User: The target is SirA, the sporulation inhibitor of replication protein from Erysipelotrichales.

Target sequence: MKYKIVCVKERFVEFVNMYPDFLKQVYQEQDNMYKTKQIELIFSNMVNEKEKLLHKIQSREHYSYYHGIHQLFNPITQEKMTIIMNEYDLQIEEEGNNHHIYDMISSFSKNFYMITK

Starting nanobody, numbered sequentially along the chain: QVQLQESGGGLVQAGGSLRLSCTTSGFNPYLSITSWFRQAPGEEREFVGAIVIVGFRTDYADSVKGRFTISRDNAKNTFYLQMNSLKTEDTAVYYCAKIGLITDDLRNRDDLYWGQGTQVTVSS

The predicted pose of the binder on its target:
Amino acid sequence: MKYKIVCVKERFVEFVNMYPDFLKQVYQEQDNMYKTKQIELIFSNMVNEKEKLLHKIQSREHYSYYHGIHQLFNPITQEKMTIIMNEYDLQIEEEGNNHHIYDMISSFSKNFYMITK
Amino acid sequence: QVQLQESGGGLVQAGGSLRLSCTTSGFNPYLSITSWFRQAPGEEREFVGAIVIVGFRTDYADSVKGRFTISRDNAKNTFYLQMNSLKTEDTAVYYCAKIGLITDDLRNRDDLYWGQGTQVTVSS
Repeated sequence: MKYKIVCVKERFVEFVNMYPDFLKQVYQEQDNMYKTKQIELIFSNMVNEKEKLLHKIQSREHYSYYHGIHQLFNPITQEKMTIIMNEYDLQIEEEGNNHHIYDMISSFSKNFYMITK
Repeated sequence: QVQLQESGGGLVQAGGSLRLSCTTSGFNPYLSITSWFRQAPGEEREFVGAIVIVGFRTDYADSVKGRFTISRDNAKNTFYLQMNSLKTEDTAVYYCAKIGLITDDLRNRDDLYWGQGTQVTVSS
């Protein structure tokens, strides 16, 4: 499963909940100055939550980091996870139909959303 | 200073057309997203369509795609919802909403704004 995680600022949560595809529409735009400013307006950079997530994943026995990509391997299920940490989102790939990283970061705070496809 | 006002609602027969207007003031035209929502009695407010970034792309709910069109007149600070091939199921109060920076207000403010709504009634 390939997805992104964003944190919506509190003042926009009601709007996002009423417009289910809003986040997907924002991320489908080609990169430009207006998209960058809209992202900064709507989303948190989630600095504290990224630090907590990083601390948790770095302590795992099968953690690795290469060229901006954090990787985890579950030796029991043999499932792989990759994480790229950007300023305003996380780019995640998990094997199967799983969203373990979303569950983990969402335990630290509220207003996190998954963006699929 | 900040204003959102819908207009153009009314009674129309099924198969007919109607154009709603949302006149706005006090917003930064480059950093705003304009959306249309509707609410039928006893139902939750639902998404109809939006201009996501300053006229670059529009998005529509599946139930209205191909029948409704959002457009913009920058000179009048007005957004339109053109509704064609209207069905009785389109009967609702229609709201415009805007996300954006306020150009003339330096104090803290909400960046999500709603109009008062305009009634659209589609008769069979």

Advisor: Every structure and binding outcome here is computed rather than measured.

User: The first trial is D111W in CDR3. Binder D111 forms a salt bridge with target R11 and rests against F12. Does the mutation reduce the binder's hold?

Advisor: Yes, the predicted hold is reduced. The variant has no reliable pose, so its contacts are unknown. Tryptophan probably costs the charge pairing with R11 while adding bulk that is hard to accommodate.

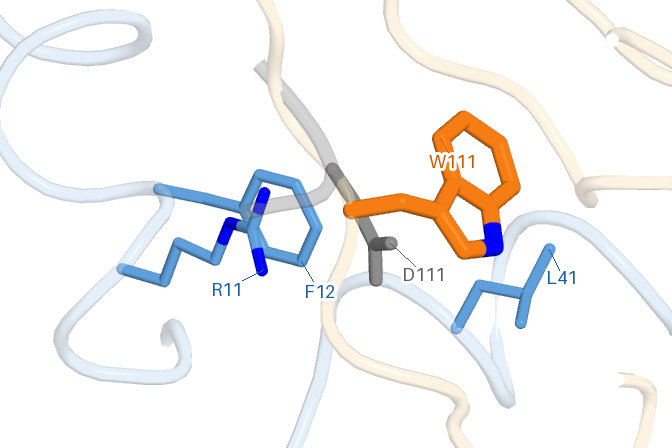
D111W beside target R11, F12 and L41, with the old side chain gray, the new one orange and target residues blue. The close-ups each come from a single predicted structure, whose polar contacts are dashed; the discussion ignores those that don't recur across predictions.

User: Binder I99, in CDR3, lies against target F12 and F15. Is I99V enhancing, neutral or detrimental for affinity?

Advisor: Neutral, by prediction. Valine reaches the same rings, although binder S35 loses touch with F15. A slightly smaller hydrophobic side chain seems adequate but offers no gain, so I99 stays.

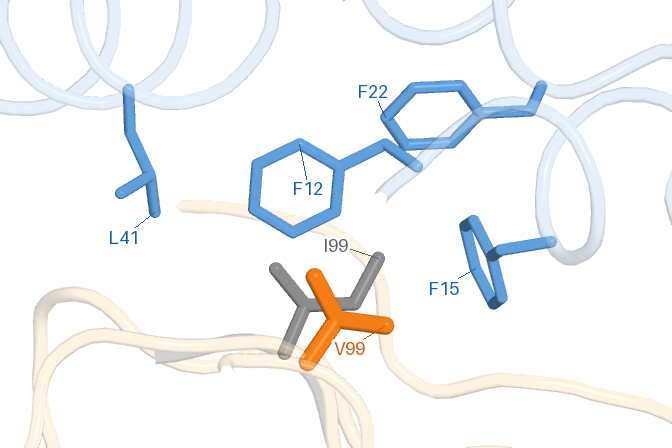
I99V with target F12, F15, F22 and L41.

User: In CDR1, binder Y30 leans on target Y34. Could Y30W weaken the interaction?

Advisor: Unlikely; it is expected to stay similar. Tryptophan also meets Y34, and its larger ring system finds no new partner.

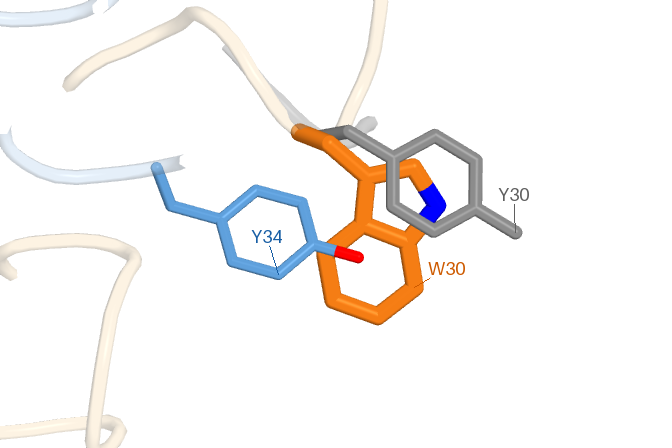
Y30W beside target Y34.

User: If Y30F went into that same spot against target Y34, would the complex be more or less stable?

Advisor: About equally stable in the model. Phenylalanine preserves the contact, suggesting that the binder tyrosine's hydroxyl contributes little.

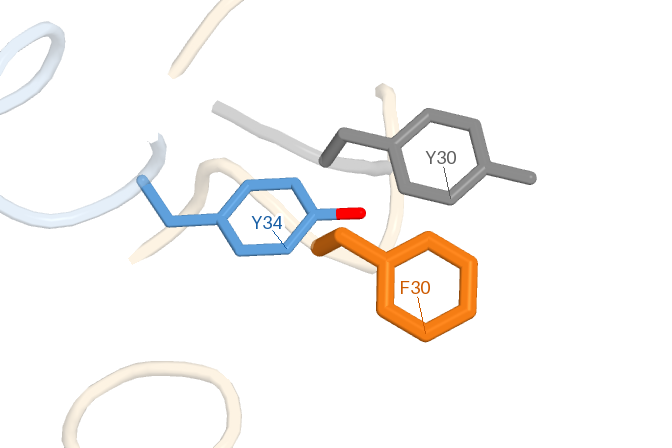
Y30F beside target Y34.

User: Y30I removes the aromatic ring facing target Y34 altogether. Does that loosen the hold?

Advisor: No, the predicted hold is essentially unaffected. Isoleucine touches Y34 too, so this contact appears to need only some nonpolar surface. The starting design remains the running best.

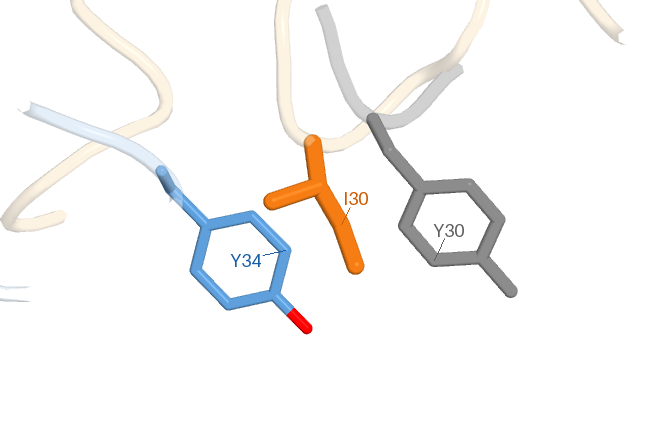
Y30I beside target Y34.

User: Binder I33, in CDR1, sits against target F22 and Q38. How would you classify I33H?

Advisor: Detrimental to predicted affinity. No dependable pose emerges. A plausible reason is that histidine's polar ring is a poor substitute for a branched hydrocarbon next to F22, where its nitrogens may lack hydrogen-bond partners.

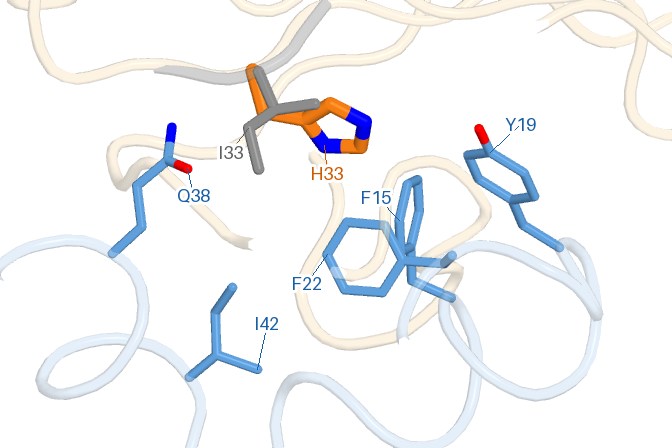
I33H, with the variant laid onto the earlier design's pose, among target F15, Y19, F22, Q38 and I42.

User: Binder L101, in CDR3, only grazes target L41. Could L101Y weaken the interaction?

Advisor: Unlikely; it is predicted to strengthen it. Tyrosine settles against L41 and hydrogen-bonds to that residue's backbone. Its ring and hydroxyl probably turn a marginal contact into a useful one by combining nonpolar surface with a polar anchor. L101Y is carried forward in the running best.

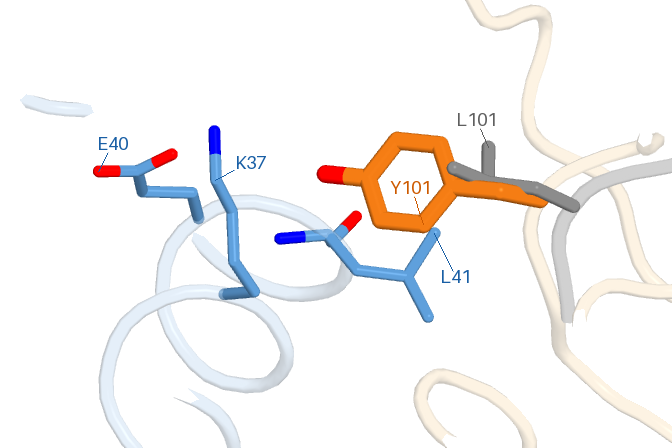
L101Y with target K37, E40 and L41.

User: In CDR2, binder R57 touches target Q25, hydrogen-bonds to Q28 and forms a salt bridge with E29. Would R57N make the complex more or less stable?

Advisor: Less stable, according to the prediction. Asparagine still touches E29, but the salt bridge, the hydrogen bond and the Q25 contact disappear. Arginine's reach and positive charge both seem to suit this polar patch.

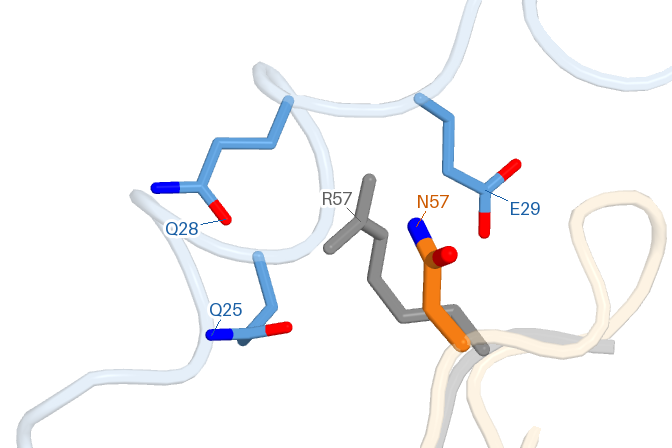
R57N with target Q25, Q28 and E29.

User: Binder D59, in CDR2, hydrogen-bonds to target Y19 and lies against Y19 and Q25, near the similarly charged D21. Does D59N reduce the hold?

Advisor: Yes, the predicted hold is greatly reduced, and the binder cannot be placed with confidence. Removing a negative charge near D21 might look helpful, but asparagine also replaces an acceptor oxygen with a donor group. The bond to Y19 may depend on the carboxylate, a stronger acceptor than an amide.

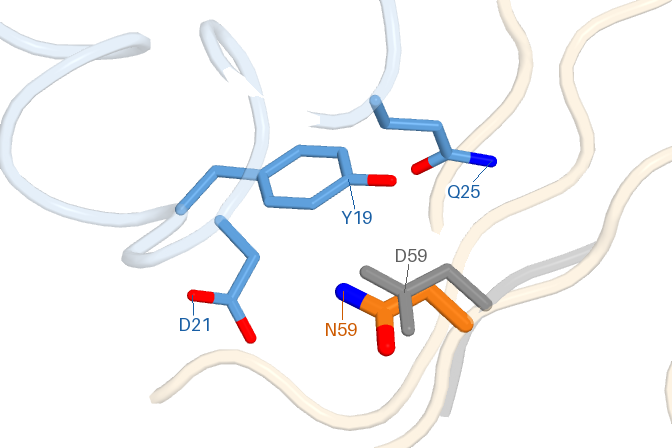
D59N with target Y19, D21 and Q25.

User: D59I puts a hydrophobic side chain in place of that aspartate against target Y19 and Q25. Enhancing, neutral or detrimental?

Advisor: Strongly detrimental in the prediction, again without a trustworthy pose. Isoleucine's side chain cannot hydrogen-bond to Y19. Since both a similarly shaped amide and a hydrocarbon fare badly, the carboxylate itself probably matters.

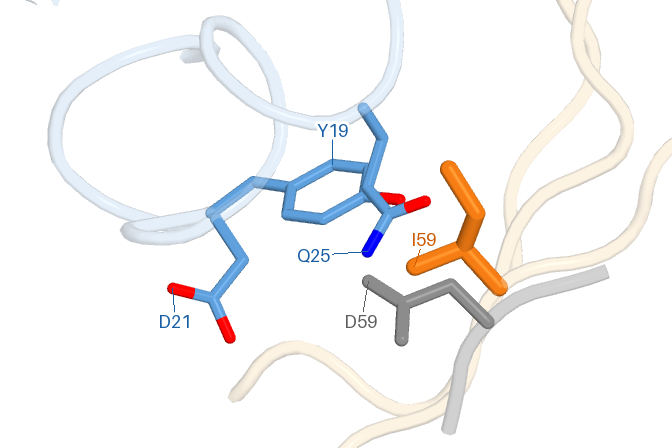
D59I with target Y19, D21 and Q25.

User: Binder A50, in CDR2, also touches target Y19. Could A50R weaken the interaction?

Advisor: Yes, it is expected to weaken it severely. There is no reliable structure to inspect, but a long, charged side chain probably cannot fit where alanine's methyl group meets Y19.

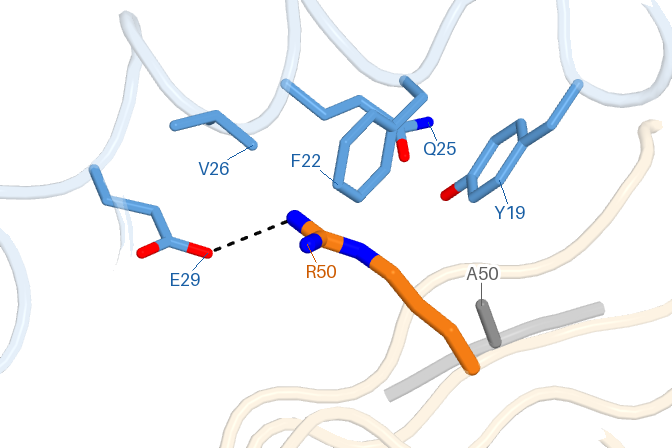
A50R with target Y19, F22, Q25, V26 and E29.

User: Binder G100, in CDR3, makes only glancing contact with target L41. With G100L, would the complex be more or less stable?

Advisor: Less stable, as modelled. The binder adopts a different pose, in which leucine merely brushes target Q38. Glycine's small size or backbone freedom may be needed for the loop to sit as it does in the running best.

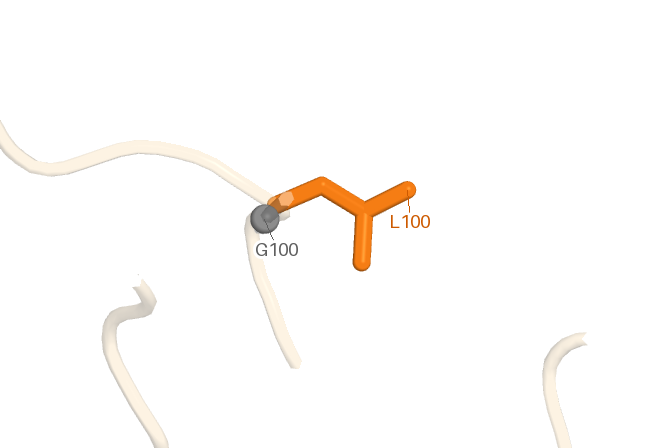
G100L, with the old binder laid onto the new pose and no target residue close enough to be drawn.

User: In the running best, binder I99 nestles against target F12, F15 and L41. Does I99Y loosen the hold?

Advisor: Yes, the computed hold is much weaker, and no convincing pose is found. Given that valine is tolerated here, this hydrophobic site probably accepts a compact side chain but lacks room for tyrosine's ring and hydroxyl.

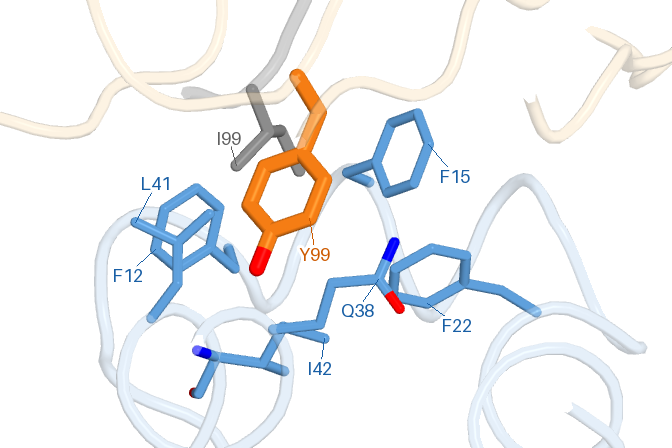
I99Y among target F12, F15, F22, Q38, L41 and I42.

User: A50L replaces the binder's alanine against target Y19 with a larger nonpolar residue. How would you classify its effect on affinity?

Advisor: Strongly detrimental, by prediction, with the binder's placement left uncertain. Uncharged leucine fares badly just as arginine does, which points to size as the likely problem.

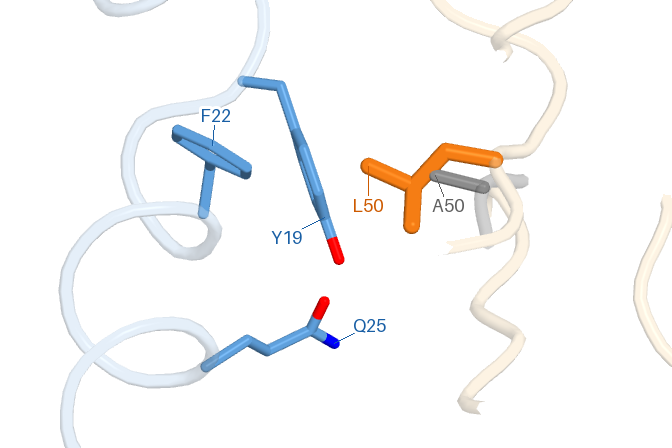
A50L with target Y19, F22 and Q25.

User: Binder D110, in CDR3, forms salt bridges with target K9 and R11, hydrogen-bonds to R11 through its own backbone, and touches F12 and L41. Could D110I weaken the interaction?

Advisor: Yes, the prediction is that it does. Isoleucine keeps the backbone bond and the F12 and L41 contacts, but not the salt bridges. Elsewhere, binder S35 and I99 lose contact with target F15 and L41 respectively, and binder Y101 loses its bond to the L41 backbone. These wider losses suggest that the bulky, branched side chain disturbs how CDR3 sits, so the missing charge need not be the cause.

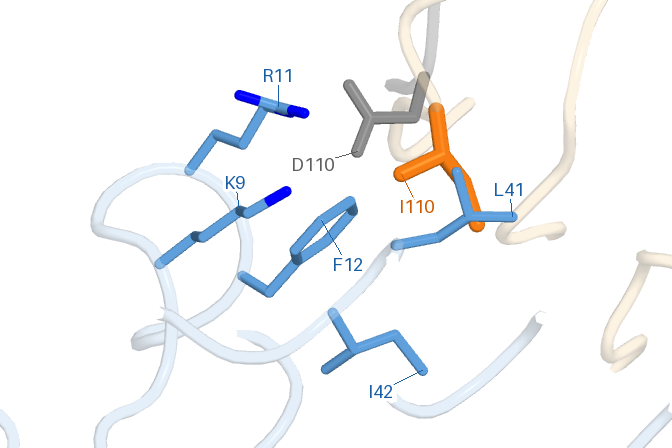
D110I with target K9, R11, F12, L41 and I42.

User: Binder V52, in CDR2, rests on target Y19 and Q25. If V52F went in, would the complex be more or less stable?

Advisor: More stable in the model. Phenylalanine keeps those contacts and reaches target F22. In the binder's framework, F37 gains contact with target Y19, and W114 with target F15. The ring probably fills spare room beside the target's aromatic residues and helps the surfaces fit more closely. V52F joins L101Y in the running best.

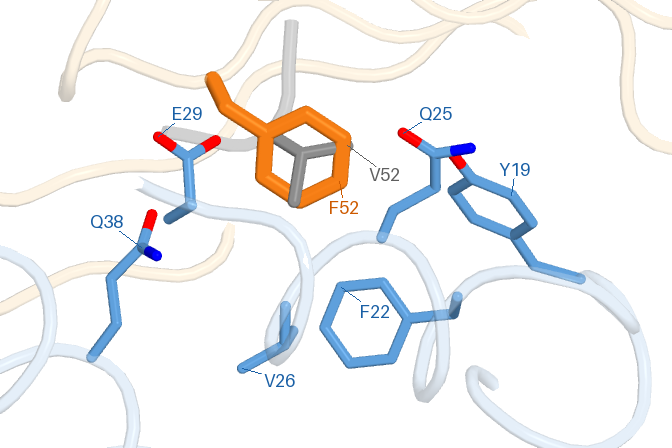
V52F with target Y19, F22, Q25, V26, E29 and Q38.

User: In this running best, binder D110 retains its salt bridges with target K9 and R11, its backbone bond to R11 and its contact with L41. Does D110A reduce the hold?

Advisor: No, the predicted hold is about the same. Alanine gives up the salt bridges but keeps the backbone bond and the L41 contact. Binder R109 now touches target R11, bringing like charges together. Binder F37 parts from target Y19, and binder Y101 loses its contact with target K37 and a hydrogen bond to that residue's backbone. The contacts do not explain why these losses cost so little, though the salt bridges seem dispensable. The mutation is not kept.

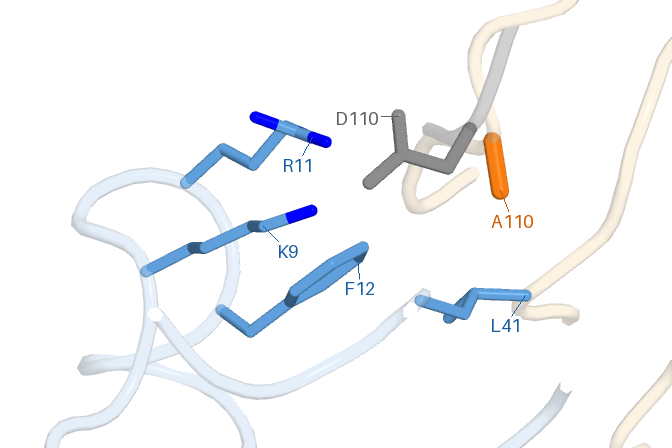
D110A with target K9, R11, F12 and L41.

User: D110G removes that side chain entirely, where the aspartate pairs with target K9 and R11 and touches L41. Enhancing, neutral or detrimental?

Advisor: Enhancing, by prediction. Glycine only skims R11 and L41, but binder D111 regains the salt bridge with target R11 seen in the starting design, and binder F52 gains contact with target E29. With isoleucine worse, alanine neutral and glycine better, minimal bulk or added flexibility probably lets neighboring residues settle more favorably. D110G enters the running best.

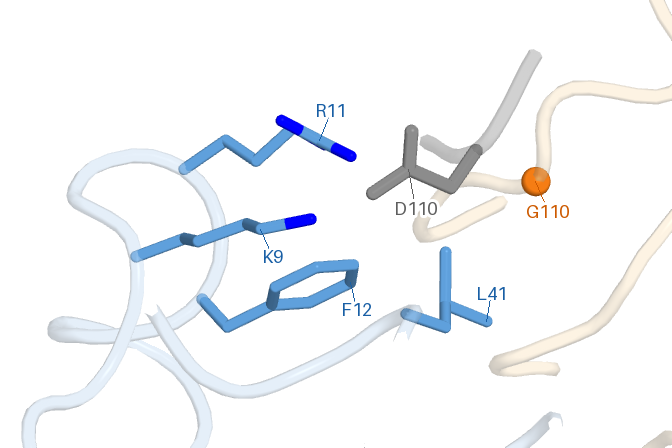
D110G with target K9, R11, F12 and L41.

User: Which design is best overall?

Advisor: The one combining V52F, L101Y and D110G. It is predicted to bind far better than the starting nanobody, although confidence in its modelled interface is only moderate.

Final sequence: QVQLQESGGGLVQAGGSLRLSCTTSGFNPYLSITSWFRQAPGEEREFVGAIFIVGFRTDYADSVKGRFTISRDNAKNTFYLQMNSLKTEDTAVYYCAKIGYITDDLRNRGDLYWGQGTQVTVSS

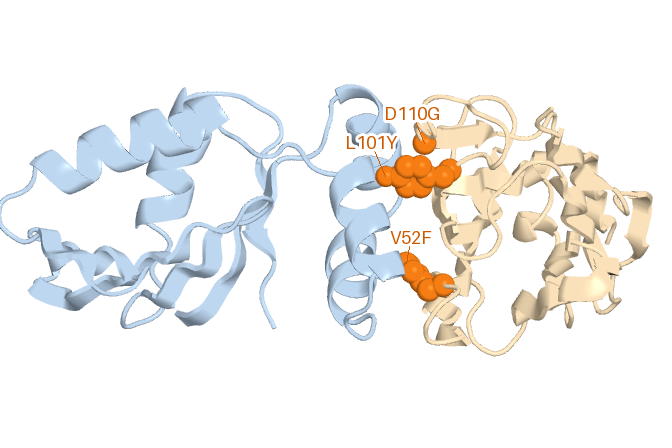
The whole final complex, with the target pale blue, the binder pale orange and the side chains that differ from the start as orange spheres.

User: What does this target want from a binder?

Advisor: The predictions favor a closely fitted hydrophobic surface over target F12, F15, M18, Y19, F22 and L41. On the binder, that means compact aliphatic side chains at 33 and 99, phenylalanine at 52, and tyrosine at 101, which in the final model lies against target K37 and L41 and bonds to the K37 backbone. Binder L112 and framework residues F37, R45, F47 and W114 also cover this surface, but no trial tests them.

Among the polar contacts, the predictions favor keeping binder D59 for target Y19, binder R57 for target Q25, Q28 and E29, and binder D111 for target R11. They also favor small binder residues where room or flexibility seems to matter: alanine at 50 and glycine at 100 and 110. Position 110 shows that a residue making salt bridges can still be worth replacing, while position 30 accepts every aromatic or aliphatic replacement tried without benefit.

The changes to avoid in the binder, on these predictions, are bulky residues at 50, 100, 110 or 111, tyrosine at 99, histidine at 33, and loss of the arginine at 57 or the carboxylate at 59.